The target is a bacterial GIY-YIG domain-containing protein.

Target sequence: MFYTYILASKRNGTLYIGVTNNLERRIYEHKNNLIPGFTLKYNIYLLVYYEQIPEINTAIKREKQLKKWNRKWKLDLIERVNPNWNDLSLNWIPASAGMTERENDNGIGF

Starting nanobody (VHH) sequence: QVQLQESGGGLVQPGGSLRLSCAASGFIFSNYAMSWVRQAPGEGREWVSTIFDPNDFIYYADSVKGRFTIARDNVKNTLYLLMDSLKSDDTAVYYCARQVVGRPNGFYWGQGTQVTVSS

Predicted structure:
């Protein structure tokens, strides 16, 4: 399973769009300053939106599509499912510290 | 509360066609990407197709490209899967699915509809 995701610095803040095969680990890495670059420079750490896409080339294509959108379209996308700009990672099982969830197990939850 | 109910499954001969429907309620249907997922006996779940609103971005698994068409009716809150040129390998229970926001592997599922392709 792959994920296209949007980070924000704050409500209506600076946005970052990425793709990963492990969303929990990637968010942990962002929040702990383990990824150099744009998000570290601008303190962009809130997970405000994500999509699950089963195929990597499709996920990359979606990421590129979202990156080309104007800001208004990105904000509308976020607010359709997360109108309060909640950090969607706060209610997860704690990130990879001590967690043993298998990423290549496609046991998609019921 | 989120409710998803699939229908339209049945027994069909190879080369035949079916249209599956998924009635959705308890959420603003047009705000969410919607998926079809199938599970054949003794196999894991296969993601068949996803339609993302409003941008006409659509995913199809390679096994169904050119044969299946995903569609949605945001007025009727209904998701469709139009299946053509059916093969025995398409035999499965087909589920309608929506992501649980805030849970990376969480989905709402319907009860599924059985599709059986047999001569």
């Amino acid at each position: 399973m792959f994920y296209t995701y949007i980070l924000a610095s704050k409500r209506n803040g600076t946005l970052y769009i990425g793709v990963t095969n492990n969303l929990e680990r990637r968010i942990y890495e962002h929040k702990n300053n383990l990824i150099p670059g744009f998000t570290l420079k601008y303190n962009i750490y809130l997970l405000v939106y994500y999509e699950q896409i089963p195929e990597i080339n499709t996920a990359i294509k979606r990421e590129k599509q979202l990156k080309k959108w104007n800001r208004k379209w990105k904000l509308d996308l976020i607010e359709r499912v997360n109108p309060n700009w909640n950090d969607l990672s706060l209610n997860w099982i704690p990130a990879s510290a001590g967690m043993t969830e298998r990423e290549n197990d496609n046991g998609i939850g019921f | 509360q989120v409710q998803l109910q699939e229908s339209g499954g049945g027994l069909v001969q190879p080369g035949g066609s079916l249209r599956l429907s998924c009635a959705a309620s308890g959420f603003i249907f047009s705000n969410y990407a919607m998926s079809w997922v199938r599970q054949a006996p003794g196999e894991g779940r296969e993601w068949v197709s996803t339609i993302f609103d409003p941008n006409d971005f659509i995913y199809y698994a390679d096994s169904v490209k050119g044969r299946f068409t995903i569609a949605r009716d945001n007025v009727k809150n209904t998701l469709y899967l139009l299946m053509d040129s059916l093969k025995s390998d398409d035999t499965a229970v087909y589920y309608c699915a929506r992501q649980v926001v805030g849970r990376p592997n969480g989905f709402y599922w319907g009860q599924g509809t059985q599709v059986t392709v047999s001569s």

The structures and binding effects described here are all computed predictions, and none has been measured experimentally.

## Design 1: Phe52Asn

The starting nanobody is the first template, and its residues are numbered sequentially rather than by an antibody scheme. Phe52Asn replaces a CDR2 ring that rests against the target's Glu51, Ile53 and Arg62.

The design is expected to be a far weaker binder, and the template keeps Phe52. The nanobody can no longer be placed reliably on the target, so there are no new contacts to inspect. A small polar amide probably cannot fill the space the ring occupies.

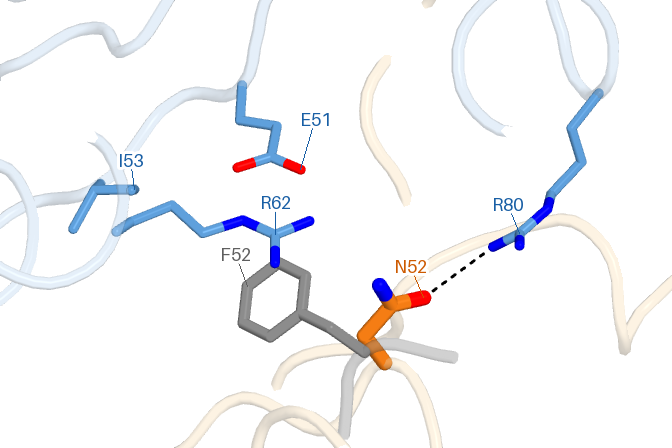
Phe52Asn, with the old side chain in gray, the new one in orange, and target residues Glu51, Ile53, Arg62 and Arg80 in blue. The close-ups each come from a single predicted structure, whose polar contacts are dashed; the discussion ignores those that don't recur across predictions.

## Design 2: Asp53Thr

The next CDR2 residue, Asp53, only grazes the target's Arg80. Asp53Thr exchanges its carboxylate for a neutral, branched side chain.

This design outperforms the template in silico and takes its place, so Thr53 is carried forward. The backbone of Thr53 hydrogen-bonds to target Arg62, and the binder's Pro54 settles against target Trp69, although its Pro104 loses contact with target Tyr3. Because the gains involve the backbone and a neighbor, threonine may act by adjusting how the loop sits.

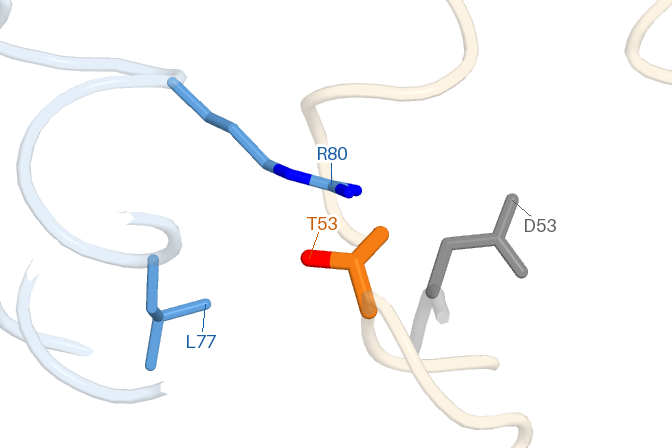
Asp53Thr, shown with target residues Leu77 and Arg80.

## Design 3: Phe52Thr

In the new template, the binder's Phe52 lies against target Glu51 and Ile53. Phe52Thr puts a methyl and a hydroxyl group in place of the ring.

The replacement is expected to reduce affinity sharply and is dropped. As with asparagine, no dependable binding arrangement emerges. Threonine has some nonpolar character, but it is probably too short to reach the surface that phenylalanine covers.

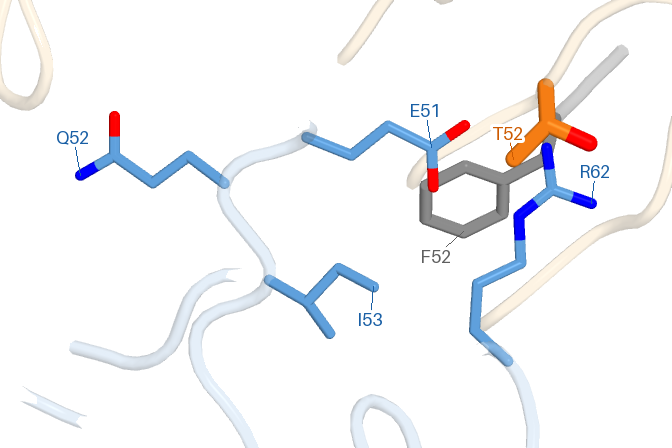
Phe52Thr, shown with target residues Glu51, Gln52, Ile53 and Arg62.

## Design 4: Tyr32Gln

Tyr32, in CDR1, leans on the target's Val81. Tyr32Gln substitutes a flexible side chain that can still form hydrogen bonds.

In silico, the design underperforms the template by a wide margin, so Tyr32 stays. Gln32 hardly reaches Val81, and the nanobody shifts. In CDR3, Gln99 gains a hydrogen bond to the backbone of target Gln52 and Pro104 meets target Tyr3, while Gly102 loses its backbone bond to target Trp92. The likely cost is the loss of a broad, flat face over the hydrophobic valine.

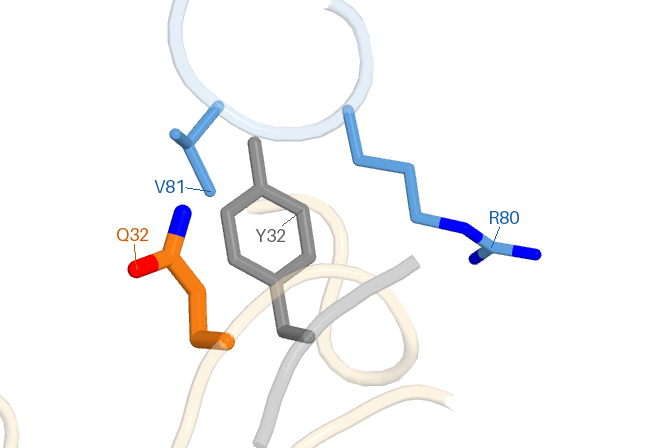
Tyr32Gln beside the target's Arg80 and Val81.

## Design 5: Arg103Tyr

Arg103 of CDR3 uses its backbone to hydrogen-bond to target Tyr50. Arg103Tyr swaps its long, positive side chain for an aromatic one.

Predicted affinity is essentially unchanged, and the template is retained. Tyr103 keeps the backbone bond and adds contact with target Phe110. As the nanobody repositions, its Asn55 bonds to target Arg62 and its Tyr108 touches target Ile108, but its Phe57 and Asn105 let go of target Gln65 and Gln52, respectively. These changes may cancel, or the backbone may simply matter more here than the side chain.

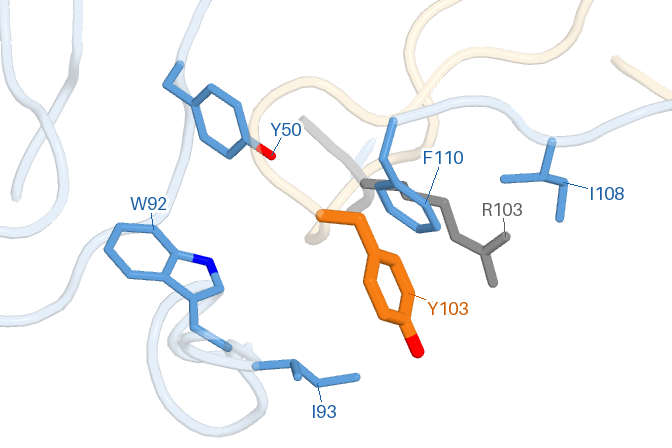
Arg103Tyr, shown with target residues Tyr50, Trp92, Ile93, Ile108 and Phe110.

## Design 6: Phe52Glu

Phe52Glu brings an acidic side chain, longer than asparagine or threonine, to the CDR2 position that contacts target Glu51 and Ile53.

A much weaker binder is expected, and the replacement is set aside. Again, the complex cannot be modelled with confidence. Repulsion from target Glu51 could contribute, but the neutral replacements also fare very badly, so the missing ring is the simplest shared explanation.

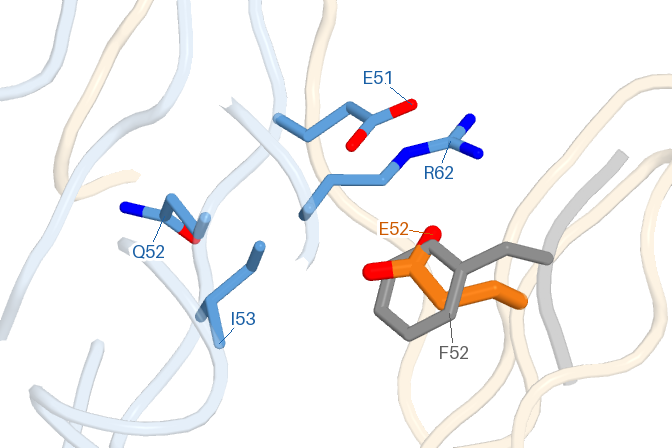
Phe52Glu, shown with target residues Glu51, Gln52, Ile53 and Arg62.

## Design 7: Tyr32Phe

Tyr32Phe removes only the hydroxyl from the CDR1 ring that covers target Val81.

The design performs on a par with the template in silico, and tyrosine remains. Phe32 makes the same contact with the valine. Taken with the glutamine result, this suggests that the ring does the work at this position and the hydroxyl adds little.

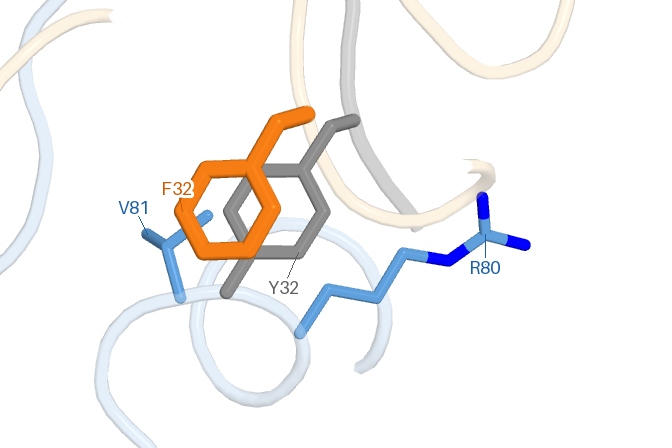
Tyr32Phe beside the target's Arg80 and Val81.

## Design 8: Phe57Met

Phe57, in CDR2, lies along a target helix, touching Thr58, Lys61, Arg62 and Gln65. Phe57Met keeps the position hydrophobic but makes it slimmer and more flexible.

This is expected to reduce affinity, so Phe57 is kept. Methionine reaches the same residues, while the nanobody moves and its Gln99 gains a hydrogen bond to the backbone of target Gln52. The contacts alone do not explain the decline. Possibly a rigid ring covers the nonpolar parts of these side chains better, and gives up less freedom on binding.

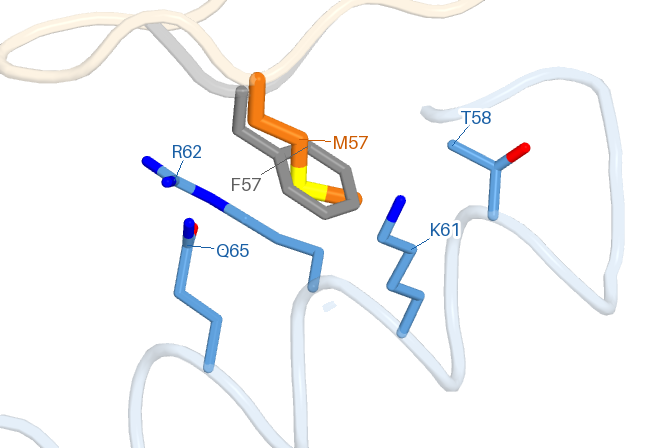
Phe57Met, shown with target residues Thr58, Lys61, Arg62 and Gln65.

## Design 9: Asn31Trp

Asn31 of CDR1 both rests against target Arg80 and hydrogen-bonds to its backbone. Asn31Trp introduces a large indole, a group that often stacks on arginine.

The design underperforms in silico and is not adopted. Trp31 still touches Arg80, but the hydrogen bond is gone. In CDR3, Pro104 gains packing against target Tyr3 and backbone bonds to target Tyr3 and Gln52, while Asn105 loses its backbone bond to that glutamine. Extra bulk apparently does not make up for the amide's specific bond.

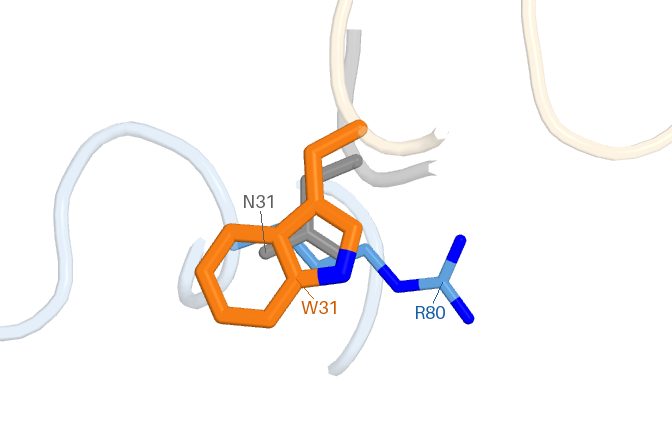
Asn31Trp next to target Arg80.

## Design 10: Gln99Leu

Gln99, near the start of CDR3, sits against target Tyr50. Gln99Leu offers a nonpolar side chain of roughly similar size.

Neither a stronger nor a weaker binder is expected, and the template keeps glutamine. Leu99 preserves the contact with Tyr50, although the backbone bond from binder Asn105 to target Gln52 disappears. In this template, a neutral side chain that fits against the tyrosine seems to be enough.

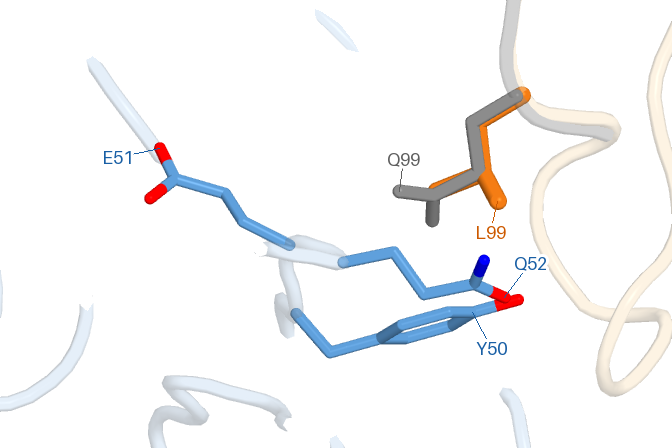
Gln99Leu, shown with target residues Tyr50, Glu51 and Gln52.

## Design 11: Gln99Lys

Gln99Lys places a positive charge at the same CDR3 position, where glutamine contacts target Tyr50, the neighbor of the acidic Glu51.

Affinity is expected to fall steeply, and the template stands. No trustworthy placement of the nanobody is found, so contacts offer no explanation. Since leucine is tolerated, the charge is a likelier culprit than the loss of the amide, perhaps because lysine must shed water without finding a well-placed partner.

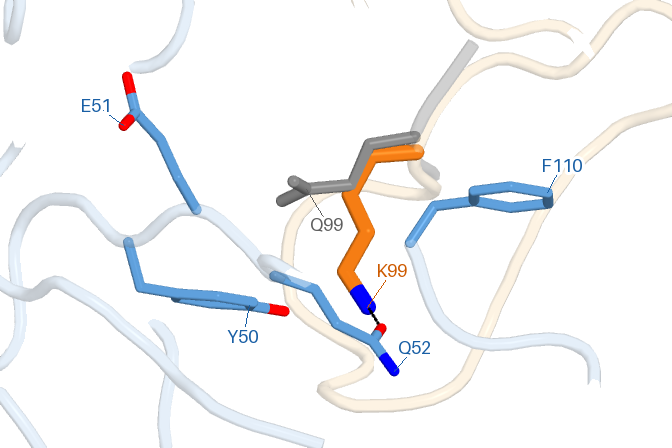
Gln99Lys, shown with target residues Tyr50, Glu51, Gln52 and Phe110.

## Design 12: Val101Lys

Val101 in CDR3 makes a hydrophobic contact with target Leu88. Val101Lys lengthens the side chain and gives it a charged tip.

The design heavily underperforms the template in silico, so valine stays. Lys101 still touches Leu88 and adds a hydrogen bond to the backbone of target Val81. Elsewhere, the binder's Asn55 and Pro104 gain contacts with target Arg62 and Tyr3, while its Phe57 and Asn105 lose theirs with target Gln65 and Gln52. These exchanges do not account for so large a drop. Holding a charge beside nonpolar residues may cost more than the new bond returns.

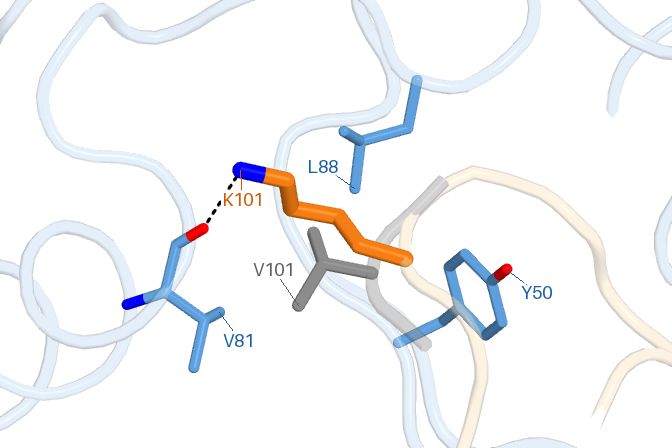
Val101Lys, shown with target residues Tyr50, Val81 and Leu88.

## Design 13: Gln99Tyr

Gln99Tyr sets an aromatic ring where the CDR3 glutamine meets target Tyr50.

The result is expected to be a weaker binder and is not carried forward. Tyr99 skims the target's Tyr49, Tyr50, Gln52 and Val81 without seating firmly on any, and binder Phe57 loses touch with target Gln65. The ring is probably too bulky or rigid for a site that accepts glutamine and leucine.

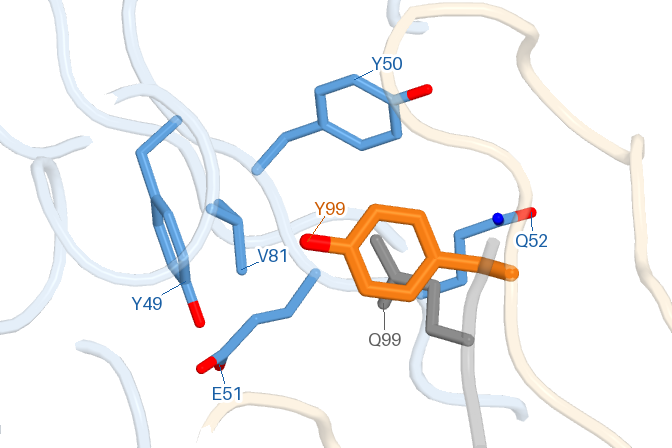
Gln99Tyr among target residues Tyr49, Tyr50, Glu51, Gln52 and Val81.

## Design 14: Asn31Asp

Asn31Asp keeps the shape of the CDR1 residue that touches target Arg80 and bonds to its backbone, but makes it negatively charged.

The replacement is expected to reduce affinity, and Asn31 remains. Asp31 stays against the arginine but loses the hydrogen bond. This makes sense if asparagine donates a hydrogen to the backbone carbonyl, which a carboxylate cannot do.

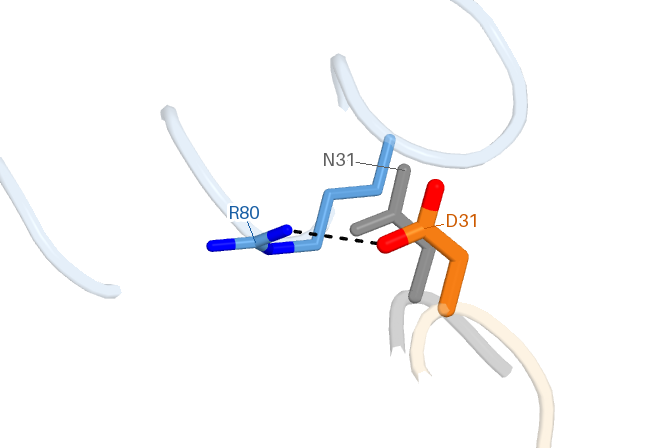
Asn31Asp next to target Arg80.

## Design 15: Phe52Tyr

Phe52Tyr adds a hydroxyl to the CDR2 ring that lies against target Glu51 and Ile53.

This replacement is expected to enhance affinity, and the design becomes the template, carrying Phe52Tyr + Asp53Thr. Tyr52 retains both contacts and hydrogen-bonds to the backbone of target Gln52. The nanobody shifts so that its Asn55 bonds to target Arg62, its Gln99 touches target Gln52 and its Pro104 backbone bonds to target Tyr3. Its Phe57 and Asn105 release target Gln65 and Gln52. Unlike asparagine, threonine and glutamate, tyrosine preserves the aromatic packing, and the added polar anchor probably supplies the gain.

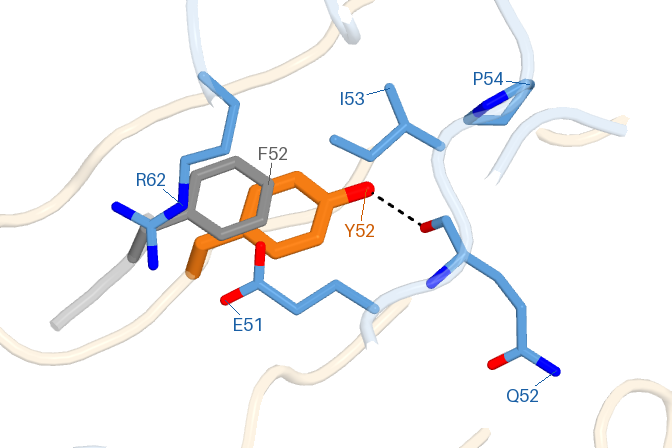
Phe52Tyr, shown with target residues Glu51, Gln52, Ile53, Pro54 and Arg62.

## Design 16: Gly106Glu

Gly106, in CDR3, makes only glancing contact with target Gln52. Gly106Glu adds an acidic side chain where there is none.

The design outperforms the template in silico and succeeds it, with Glu106 joining Tyr52 and Thr53. The glutamate itself has no lasting contact with the target. The nanobody resettles, bringing its Tyr52 against target Gln52 and its Pro104 against target Tyr50. Its Gln99 stops packing against those two target residues, and its framework Trp109 leaves target Glu101. The benefit looks indirect, perhaps from restricting a flexible loop, but the contacts do not establish the cause.

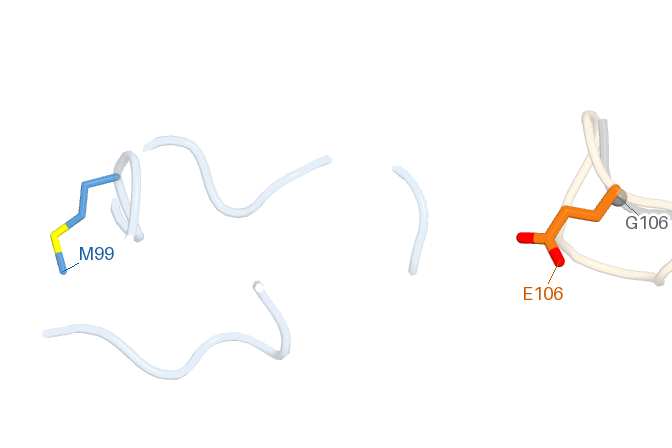
Gly106Glu, shown with target residue Met99.

## Design 17: Asn31Asp

Asn31Asp is now made in the template that carries Tyr52, Thr53 and Glu106. Here too, the CDR1 asparagine touches target Arg80 and hydrogen-bonds to its backbone.

The design underperforms in silico, leaving the template unchanged. This time Asp31 forms a salt bridge with Arg80, but the bond to the backbone is again missing. Binder Gln99 regains packing against target Tyr50 while losing its hydrogen bonds to target Tyr50 and Gln52, and binder Pro104 no longer presses on target Tyr3. The charge pair apparently does not compensate for these losses.

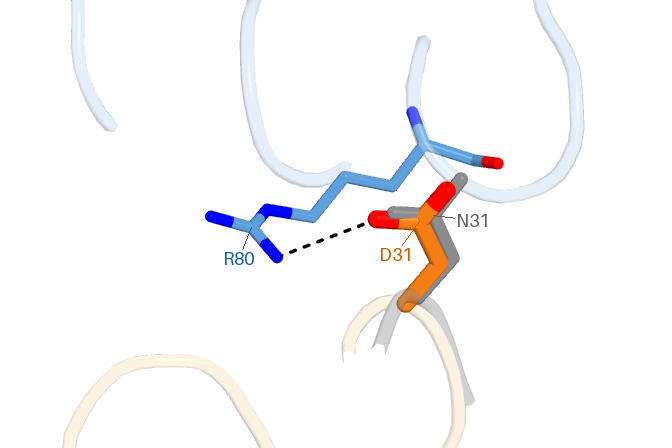
Asn31Asp beside the target's Arg80.

## What the predictions favor

The best design is design 16, Phe52Tyr + Asp53Thr + Gly106Glu, which is expected to be a far stronger binder than the starting nanobody and has a confidently modelled interface.

Final sequence: QVQLQESGGGLVQPGGSLRLSCAASGFIFSNYAMSWVRQAPGEGREWVSTIYTPNDFIYYADSVKGRFTIARDNVKNTLYLLMDSLKSDDTAVYYCARQVVGRPNEFYWGQGTQVTVSS

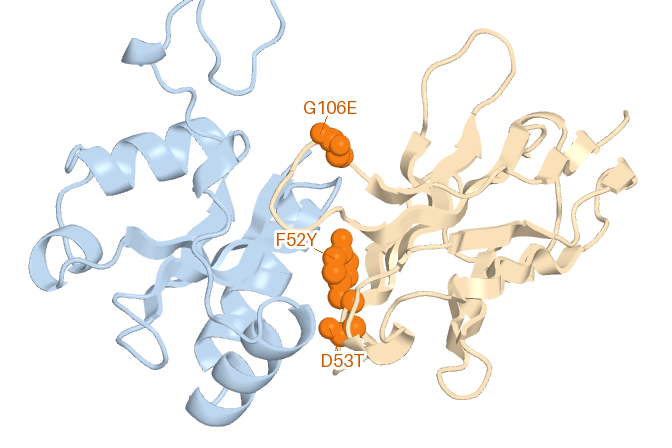
The whole final complex, with the target in pale blue, the binder in pale orange and the side chains of Phe52Tyr + Asp53Thr + Gly106Glu as orange spheres.

The predictions favor aromatic rings at three binder positions. Position 52 does best with tyrosine, which covers target Glu51 and Ile53 and bonds to the backbone between them. Position 32 accepts tyrosine or phenylalanine over target Val81, and position 57 prefers phenylalanine to methionine along the target helix. Asparagine is favored at 31, probably for its bond to the backbone of target Arg80. Threonine at 53 and glutamate at 106 also help, possibly by shaping their loops.

CDR3 holds the target's Tyr50, Gln52 and Trp92 largely through the backbone of binder residues 100 and 102 to 104, and position 103 tolerates either arginine or tyrosine. The loop is best served by a medium-sized neutral residue at 99 and by valine at 101, against target Leu88. The predictions argue against trading the key rings for nonaromatic side chains, placing lysine at 99 or 101, crowding position 99 with tyrosine, and giving up the hydrogen bond at 31 for bulk or a complementary charge.